# Computed swaps in a nanobody loop facing PqqD

## The target site and the starting design

An aspartate sits among small greasy side chains on a helix, a lone negative charge in a mostly oily patch. Near it runs a strand whose backbone can pair with a partner. Together they form the site studied here, on coenzyme PQQ synthesis protein D (PqqD) from Bacillota, a small protein that helps present a precursor peptide during PQQ biosynthesis. The binder was a nanobody. Both the structures and the verdicts below were computed; no binding was measured.

Target, PqqD: MKKAEGYVIRKLEEEYVLIPCGERAEEMNETISLSETAGFIYINADKADSTEELAGLVAEEYDVPKSEVLEDVKAVVKTLQQKGILL

Binder, starting design: QVQLQESGGGTVQPGGSLKLSCSAAPEISGRLDWMGWFRQAPGQEREFVAGIWLRSGSTYYADSVKGRFTISRDNAMNAVYLQMNSVKAEDTAVYYCAAMLQILSPRIYVQIWYWGQGTQVTVSS

Predicted complex (target, then binder):
Amino acid sequence: MKKAEGYVIRKLEEEYVLIPCGERAEEMNETISLSETAGFIYINADKADSTEELAGLVAEEYDVPKSEVLEDVKAVVKTLQQKGILL
Amino acid sequence: QVQLQESGGGTVQPGGSLKLSCSAAPEISGRLDWMGWFRQAPGQEREFVAGIWLRSGSTYYADSVKGRFTISRDNAMNAVYLQMNSVKAEDTAVYYCAAMLQILSPRIYVQIWYWGQGTQVTVSS
């Protein structure tokens, strides 16, 4: 899955923050806070062609069954796509 | 695009009162979970002041403002107000309106934060 241009991601304590940059920063005053797992999903989204494949990456990273994380991965991807952060 | 519009900043004497307002743009109003105020004095990090959960009406305050400041919301839940009473010199700062909507699950969250441009409050004699 492709990431939209114009965001920078930073880790802050136990969470990640997506910050608009470049032209996007001039037109919006928004920030997005992501839990650690939601941040991992965003960071690795371009390594997967489907939500199911991305859920597999999450399951492997956290050593849990794919079935335990699939719905959470779907929810994060849907939210980020609706915001235009994932394409 | 301006998502949050602050108003009401200005100069006030110590012990005086001031009321700040913030309105959410139509495209985000009605979808927000929370609105509140942060402030930043020169050379300091931005700090939380007061917040309100829009549906429940539950309010929270920084210890430094408890008993002096009151946050409230309008009936349409697209604006919040900060009533500042008994103001002190240390209340001098730029005050930022903030709004948030969130997606939660037991292990995961995504929070979309919107920020105003800020309004100056100066407490001086």

Numbering is sequential along each chain. The aspartate is target Asp72, with Val69, Ala75 and Val76 close by in sequence; the strand spans roughly Glu30 to Leu34. In the starting model, the binder's third loop (CDR3) lay along that strand. Backbone pairs joined binder Tyr109, Gln111, Trp113 and Trp115 to target Ser35, Ser33, Thr31 and Asn29, so target numbers fell as binder numbers rose. Binder Ser105 and Arg107 reached Asp72, and Ile108 packed against Thr37, Asp72 and Val76.

Each candidate below was compared with the reference, meaning the best design so far.

## S29A and Q111R

This candidate changed Ser29, in the first loop (CDR1), which had no steady contact with the target, and Gln111, in CDR3, which paired through its backbone with target Ser33. With S29A and Q111R, the overall complex was predicted to be more tightly bound, and the candidate became the reference. Ala29 still touched nothing. Arg111 kept the backbone pair and added a salt bridge to target Glu15, a natural match of opposite charges and the likelier source of the gain, although the two swaps were not separated. Some backbone bonds to Asn29 and the packing of Ile108 on Val76 were lost.

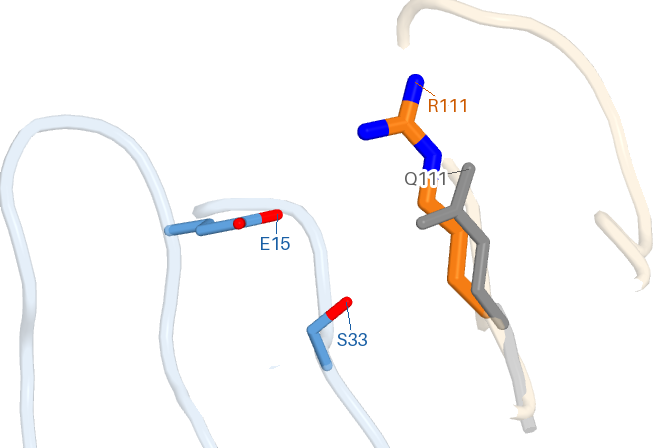
Close-up of Q111R, with the binder's old side chain gray, the new one orange, and target residues Glu15 and Ser33 blue. These views use one predicted model apiece and draw its polar contacts as dashes; the text counts only contacts that most of the models share.

## I108Y, V110M and Y114W

Three CDR3 residues changed. Ile108 packed on target Thr37 and Asp72, Val110 on Leu34, Val76 and Thr79, and Tyr114 on Glu30. Of the two, the better predicted binder was the I108Y, V110M, Y114W variant, which became the reference. Tyr108 now also covered Ile41 and Val76, Met110 reached Ile32 and Leu80, and Trp114 added a hydrogen bond to Glu30. Leu104, unchanged, gained packing on Val76 and Thr79. Larger side chains probably covered more of the surface, but the credit cannot be divided here.

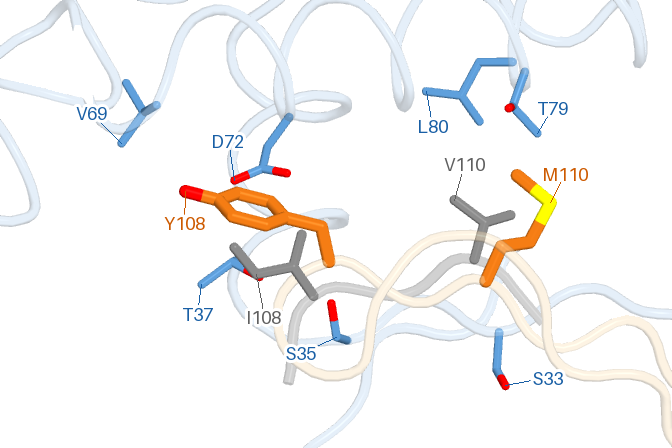
Close-up of I108Y and V110M near target residues Thr37, Val69, Asp72, Thr79 and Leu80.

## R107E and R111P

In the reference, Arg107 made backbone hydrogen bonds to target Ser35 and Thr37 and packed on Thr37. Arg111 held the salt bridge to Glu15 and the backbone pair with Ser33. Here is the call for R107E with R111P: predicted binding was down, by a large margin, and the reference stayed. The model gave no dependable placement, so new contacts cannot be read. One likely factor is charge, since both swaps removed a positive side chain facing an acidic site.

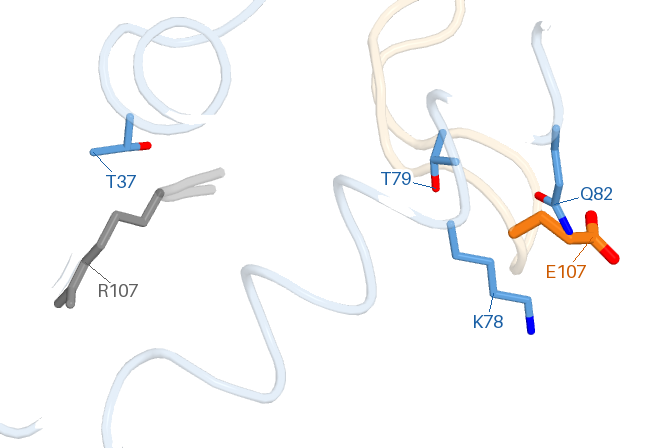
Close-up of R107E, laid onto the earlier design's pose, near target residues Thr37, Lys78, Thr79 and Gln82.

## L104S and Y109P

Leu104 packed on target Ala75, Val76 and Thr79. Tyr109 hydrogen-bonded to Glu15, packed on Glu15, Leu34 and Ser35, and paired with Ser35 through its backbone. The L104S, Y109P variant was predicted to bind the target far worse, and the reference was kept. The loop had no trustworthy position in the model. Serine is small and polar where leucine was greasy, and proline is a poor fit for backbone pairing; either could have contributed.

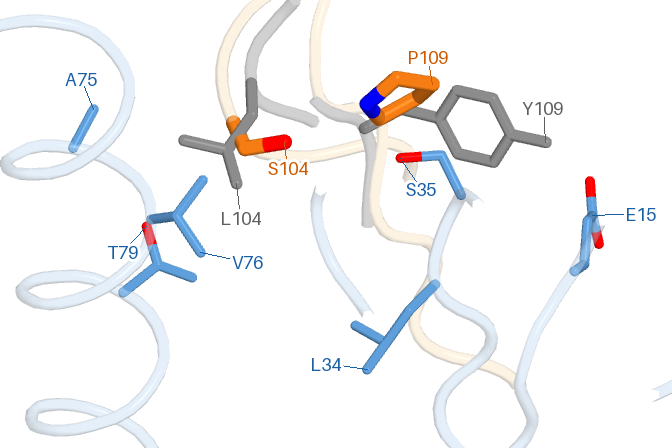
Close-up of Y109P and L104S near target residues Glu15, Leu34, Ser35, Ala75, Val76 and Thr79.

## L104A and R111S

These swaps touched the same Leu104 packing on Ala75, Val76 and Thr79, and the Arg111 salt bridge to Glu15 with its backbone pair to Ser33. In the model, L104A and R111S rendered the binder much less sticky toward the target, and the reference did not change. No interface could be placed with confidence. Alanine offers less greasy surface than leucine, and serine has no charge to answer Glu15, so a loss on both fronts is plausible.

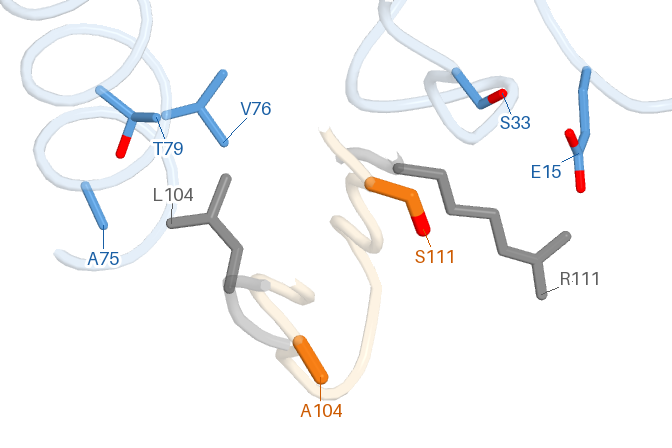
Close-up of R111S and L104A near target residues Glu15, Ser33, Ala75, Val76 and Thr79.

## Y109P and I112L

Tyr109 came up again, with its hydrogen bond to Glu15, its packing on Leu34 and Ser35, and its backbone pair with Ser35. Ile112 packed on target Glu30 and Lys83. It was through Y109P and I112L that the binder was modified, and its predicted affinity fell steeply; the reference held. The modelled contacts were too uncertain to describe. Since leucine is close to isoleucine in size and greasiness, the proline looks the likelier culprit, though the pair was not tested apart.

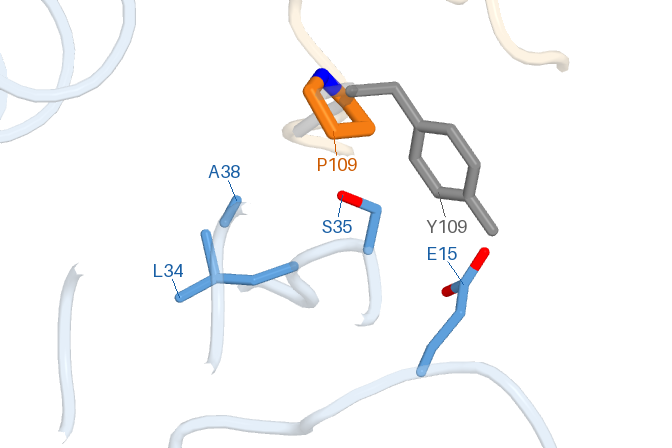
Close-up of Y109P near target residues Glu15, Leu34, Ser35 and Ala38.

## L104V, Y108V and R111I

Leu104 lay on Ala75, Val76 and Thr79, Tyr108 on Thr37, Ile41, Asp72 and Val76, and Arg111 bridged to Glu15 while pairing with Ser33. With L104V, Y108V and R111I, the overall complex was predicted to be far more loosely bound, so the reference carried on. No reliable pose emerged. All three replacements were greasy and none was larger than the original, so the aromatic ring at 108 and the positive charge at 111 both disappeared.

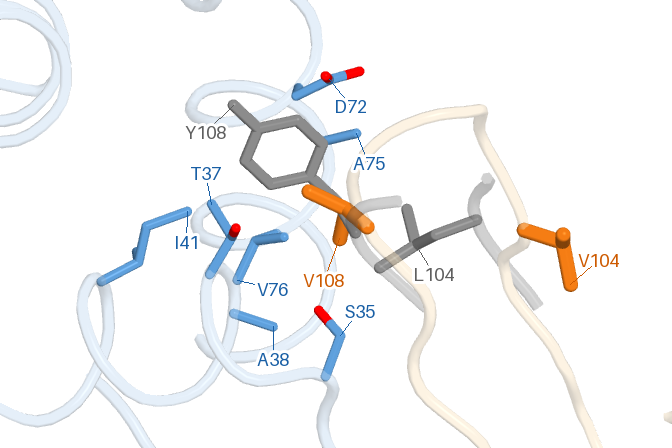
Close-up of Y108V and L104V near target residues Thr37, Ile41, Asp72, Ala75 and Val76.

## Y109T and M110F

Tyr109 contributed its bond to Glu15, its packing and its Ser35 pair. Met110 packed on target Ile32, Leu34, Thr79 and Leu80. Of the two, the better predicted binder was the reference, by a wide margin, over the Y109T, M110F variant. The new side chains could not be positioned with any certainty. Threonine keeps a hydroxyl but is much shorter than tyrosine and has no ring, which may have cost the reach to Glu15; the bulkier Phe110 may also have mattered.

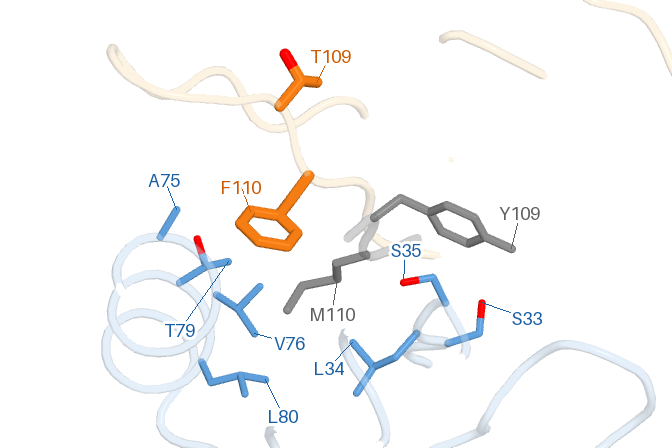
Close-up of M110F and Y109T, laid onto the earlier design's pose, near target residues Ser33, Leu34, Ser35, Thr79 and Leu80.

## Y108A and R111T

Tyr108 covered Thr37, Ile41, Asp72 and Val76, and Arg111 held Glu15 and Ser33. Here is the call for Y108A with R111T: predicted binding was sharply down, and the reference remained. No settled contacts were available to compare. Alanine removes nearly all of tyrosine's surface, and threonine cannot supply a charge, which fits the result without showing which loss weighed more.

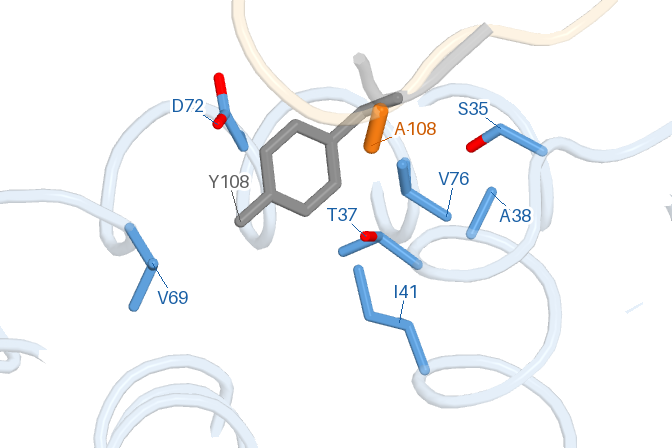
Close-up of Y108A near target residues Thr37, Ile41, Val69, Asp72 and Val76.

## Y109F and I112F

Phenylalanine at 109 keeps tyrosine's ring but drops the hydroxyl; the tyrosine had bonded to Glu15 and packed beside Leu34 and Ser35. Ile112 sat against Glu30 and Lys83. The Y109F, I112F variant was predicted to bind the target far worse, leaving the reference in place. The model did not commit to an interface. Loss of the polar hydroxyl near Glu15 is one candidate reason, and the added bulk at 112 is another.

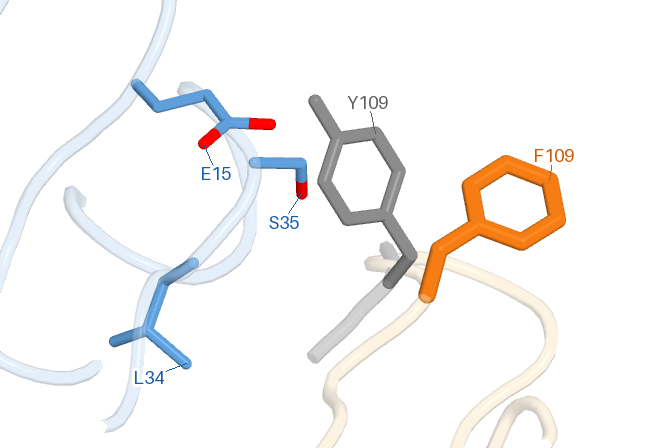
Close-up of Y109F, laid onto the earlier design's pose, near target residues Glu15, Leu34 and Ser35.

## L104F, Y109Q and W113N

Besides Leu104 on its Ala75, Val76 and Thr79 patch and Tyr109 at Glu15 and Ser35, this candidate altered Trp113, which paired with target Thr31 through its backbone and hydrogen-bonded to Ser33. In the model, L104F, Y109Q and W113N rendered the binder much less sticky toward the target; the reference was unchanged. No firm pose was returned. Two aromatic side chains gave way to smaller polar ones, a probable loss of packing surface, but three simultaneous swaps leave the cause open.

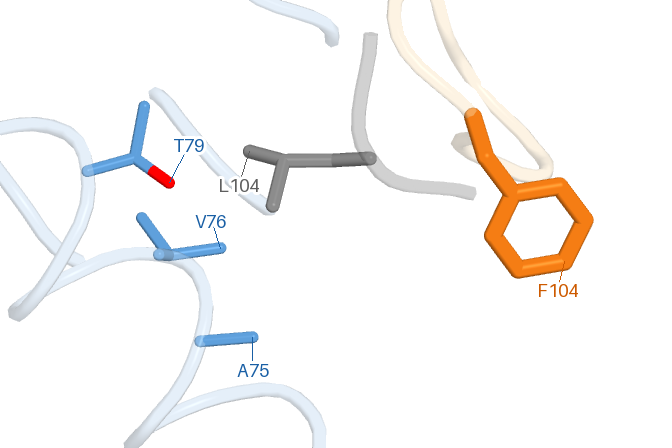
Close-up of L104F, laid onto the earlier design's pose, near target residues Ala75, Val76 and Thr79.

## R107K, Y108R and Y109T

Arg107 bonded through its backbone to Ser35 and Thr37, Tyr108 packed around Asp72, and Tyr109 met Glu15 and Ser35. It was through R107K, Y108R and Y109T that the binder was modified, and its predicted affinity dropped heavily, so the reference stood. Where the new residues would sit was unclear. Arg108 might have been expected to suit Asp72, yet any such benefit did not rescue the set. The loss of two neighboring aromatic rings is a reasonable suspect.

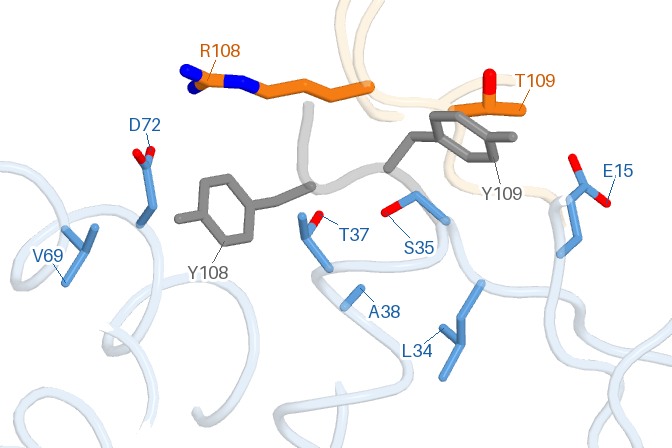
Close-up of Y108R and Y109T, laid onto the earlier design's pose, near target residues Glu15, Ser35, Thr37, Val69 and Asp72.

## L104I and Y109F

Leu104 and Tyr109 changed together, the first from its helix patch of Ala75, Val76 and Thr79, the second from Glu15, Leu34 and Ser35. With L104I and Y109F, the overall complex was predicted to be more loosely bound, a plain rather than a severe loss, and the reference was retained. This time contacts could be read. The binder shifted: Phe109 kept its backbone pair with Ser35 but moved onto target Ala38, Val76 and Thr79, while Ile104 lost steady contact. Arg107 lost its backbone bonds. Without its hydroxyl, residue 109 probably favored the greasy helix over Glu15.

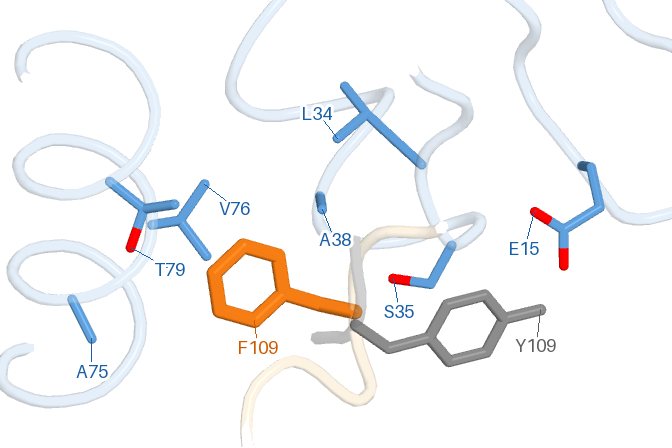
Close-up of Y109F near target residues Glu15, Leu34, Ser35, Ala38, Val76 and Thr79.

## Y108I, M110V and R111Q

Tyr108 packed on Thr37, Ile41, Asp72 and Val76, Met110 on Ile32, Leu34, Thr79 and Leu80, and Arg111 bridged to Glu15. Of the two, the better predicted binder was again the reference, by a large margin, over the Y108I, M110V, R111Q variant. Ile108 lost Ile41 and Val76 and picked up Ala38; Val110 touched only Leu34 and Val76; Gln111 kept the Ser33 pair but not the salt bridge. Lost charge pairing and reduced aromatic cover are both consistent with the drop.

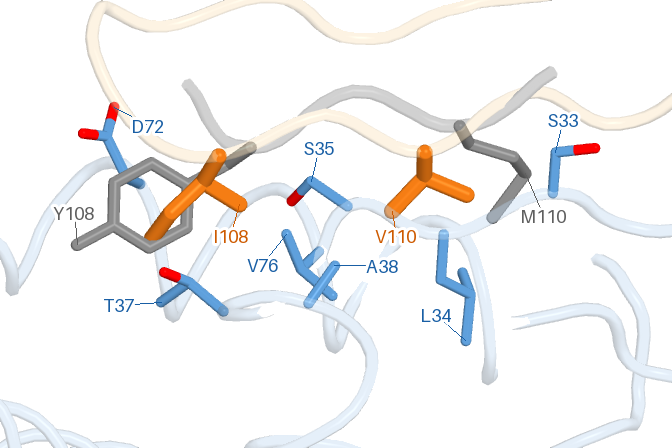
Close-up of Y108I and M110V near target residues Leu34, Thr37, Ala38, Asp72 and Val76.

## L104P and Y109F

Leu104 supplied greasy packing on Ala75, Val76 and Thr79, and Tyr109 the link to Glu15 and the pair with Ser35. Here is the call for L104P with Y109F: predicted binding was far down, and the reference continued. No convincing interface was modelled. Proline stiffens a loop and Phe109 lacks the hydroxyl, so either change may have hurt.

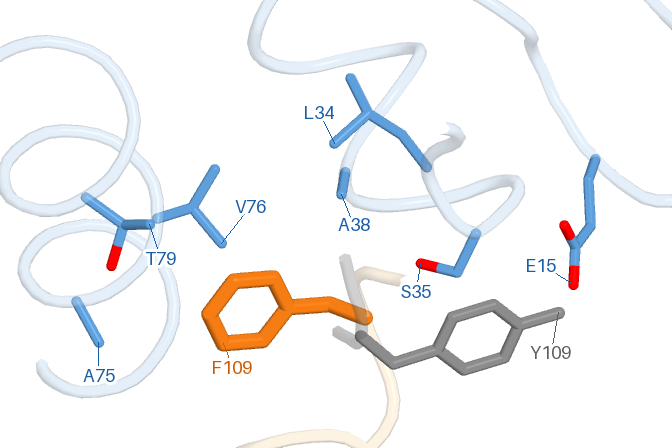
Close-up of Y109F near target residues Glu15, Leu34, Ser35, Ala38, Val76 and Thr79.

## I103Y, Y108F and W113Y

Ile103 only grazed target Thr79, Tyr108 packed around Asp72, and Trp113 held Thr31 and Ser33. The I103Y, Y108F, W113Y variant was predicted to bind the target far worse, and the reference was kept. Yet Tyr103 packed on Thr79, and Phe108 touched Val58 and Val69 in addition to its old partners. The binder had shifted, losing side-chain bonds from Trp114 to Glu30 and from Trp115 to Thr31. The contacts do not fully explain so large a fall.

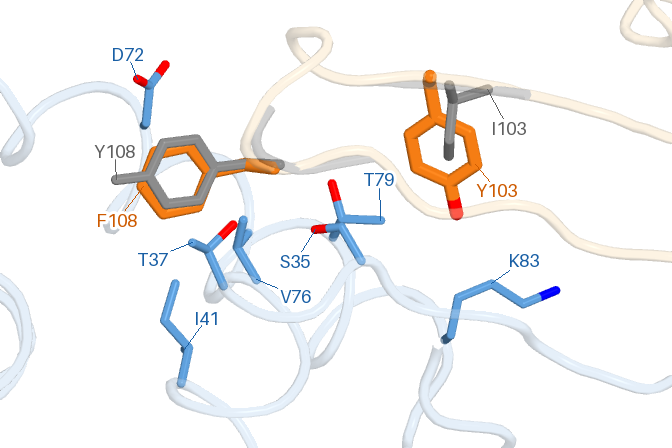
Close-up of Y108F and I103Y near target residues Thr37, Ile41, Asp72, Val76 and Thr79.

## M110I and W113Y

Met110 packed on Ile32, Leu34, Thr79 and Leu80; Trp113 paired with Thr31 and bonded to Ser33. In the model, M110I and W113Y rendered the binder no more or less sticky toward the target, and the reference was not replaced. Ile110 gave up only Ile32, and Tyr113 kept the backbone pair but not the Ser33 bond. Isoleucine is greasy like methionine, which probably helped. Because W113Y was tolerated here, suspicion for the previous candidate's fall shifts toward I103Y or Y108F.

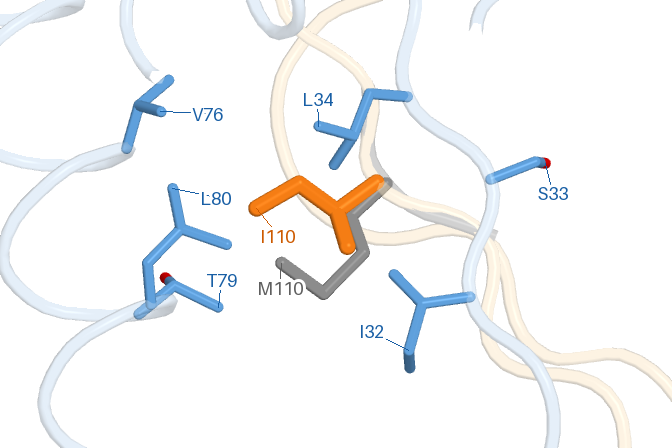
Close-up of M110I near target residues Ile32, Leu34, Thr79 and Leu80.

## M110V and W114Y

Met110 lay on Ile32, Leu34, Thr79 and Leu80, and Trp114 packed on and hydrogen-bonded to Glu30. It was through M110V and W114Y that the binder was modified, and its predicted affinity rose; the candidate became the reference. Val110 kept Leu34 and Thr79, Tyr114 kept its packing on Glu30 without the bond, and Ile103 gained Thr79 while Leu104 lost it. The listed contacts thinned overall, so they do not explain the gain.

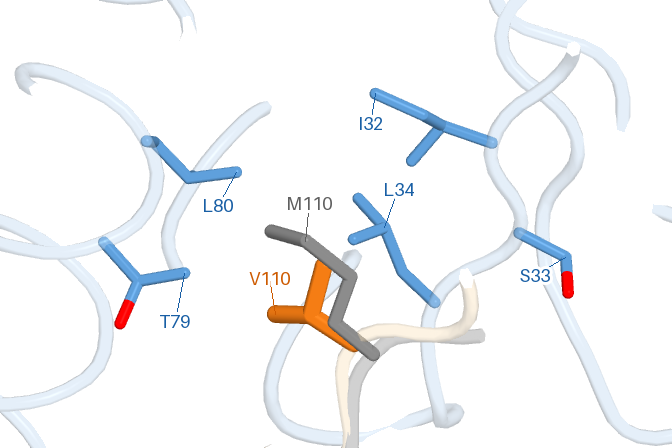
Close-up of M110V near target residues Ile32, Leu34, Thr79 and Leu80.

## The best design

The last candidate was the best overall, predicted to bind far better than the starting design. Positions 110 and 114 had returned to their original valine and tyrosine, so only S29A, I108Y and Q111R separate it from the start.

Binder, final design: QVQLQESGGGTVQPGGSLKLSCSAAPEIAGRLDWMGWFRQAPGQEREFVAGIWLRSGSTYYADSVKGRFTISRDNAMNAVYLQMNSVKAEDTAVYYCAAMLQILSPRYYVRIWYWGQGTQVTVSS

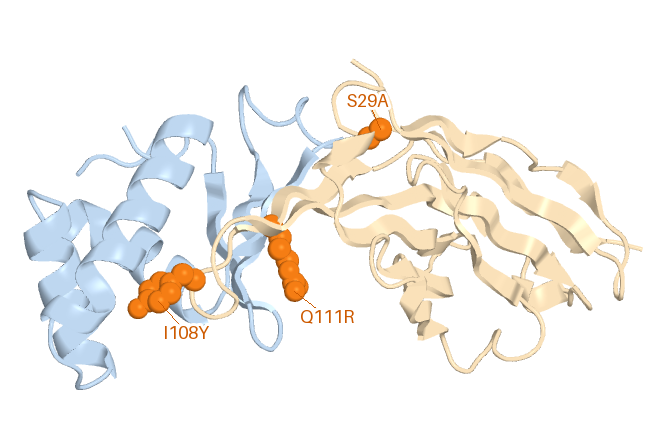
The whole final complex, with the target pale blue, the binder pale orange, and side chains that differ from the start shown as orange spheres.

## What this target wants from a binder

The predictions favor a CDR3 that pairs its backbone with the target strand from Asn29 to Ser35 while its side chains reach Glu15 and the helix around Asp72.

At 111, they favor arginine, whose positive charge can meet Glu15. Every uncharged residue tried there after it came with a large predicted loss, though always alongside other swaps. At 108, they favor tyrosine over Thr37, Ile41, Asp72 and Val76. It arrived with V110M and Y114W, but undoing those two later improved the prediction, which suggests that Tyr108 carried much of the earlier gain. Even phenylalanine came in a losing set, so the hydroxyl may matter.

At 109, tyrosine combines a ring, a bond to Glu15 and a backbone pair with Ser35; proline, threonine, glutamine and phenylalanine all came in losing sets. At 104, leucine suits the greasy patch of Ala75 and Val76, and neither smaller, larger nor branched substitutes did well in combination. Position 110 is more forgiving: valine, isoleucine and methionine all appeared in competitive designs, so a medium greasy side chain seems enough. Position 113 accepted tyrosine in place of tryptophan, and 114 worked with either.

The predictions advise against proline within the pairing stretch, against losing the positive charge at 111, and against trimming the aromatic side chains at 108 and 109. A negative charge at 107, near Asp72, also looks unwise, though it was tried only together with R111P. Most swaps were tested in groups, so these remain leads for single-change tests, not settled rules.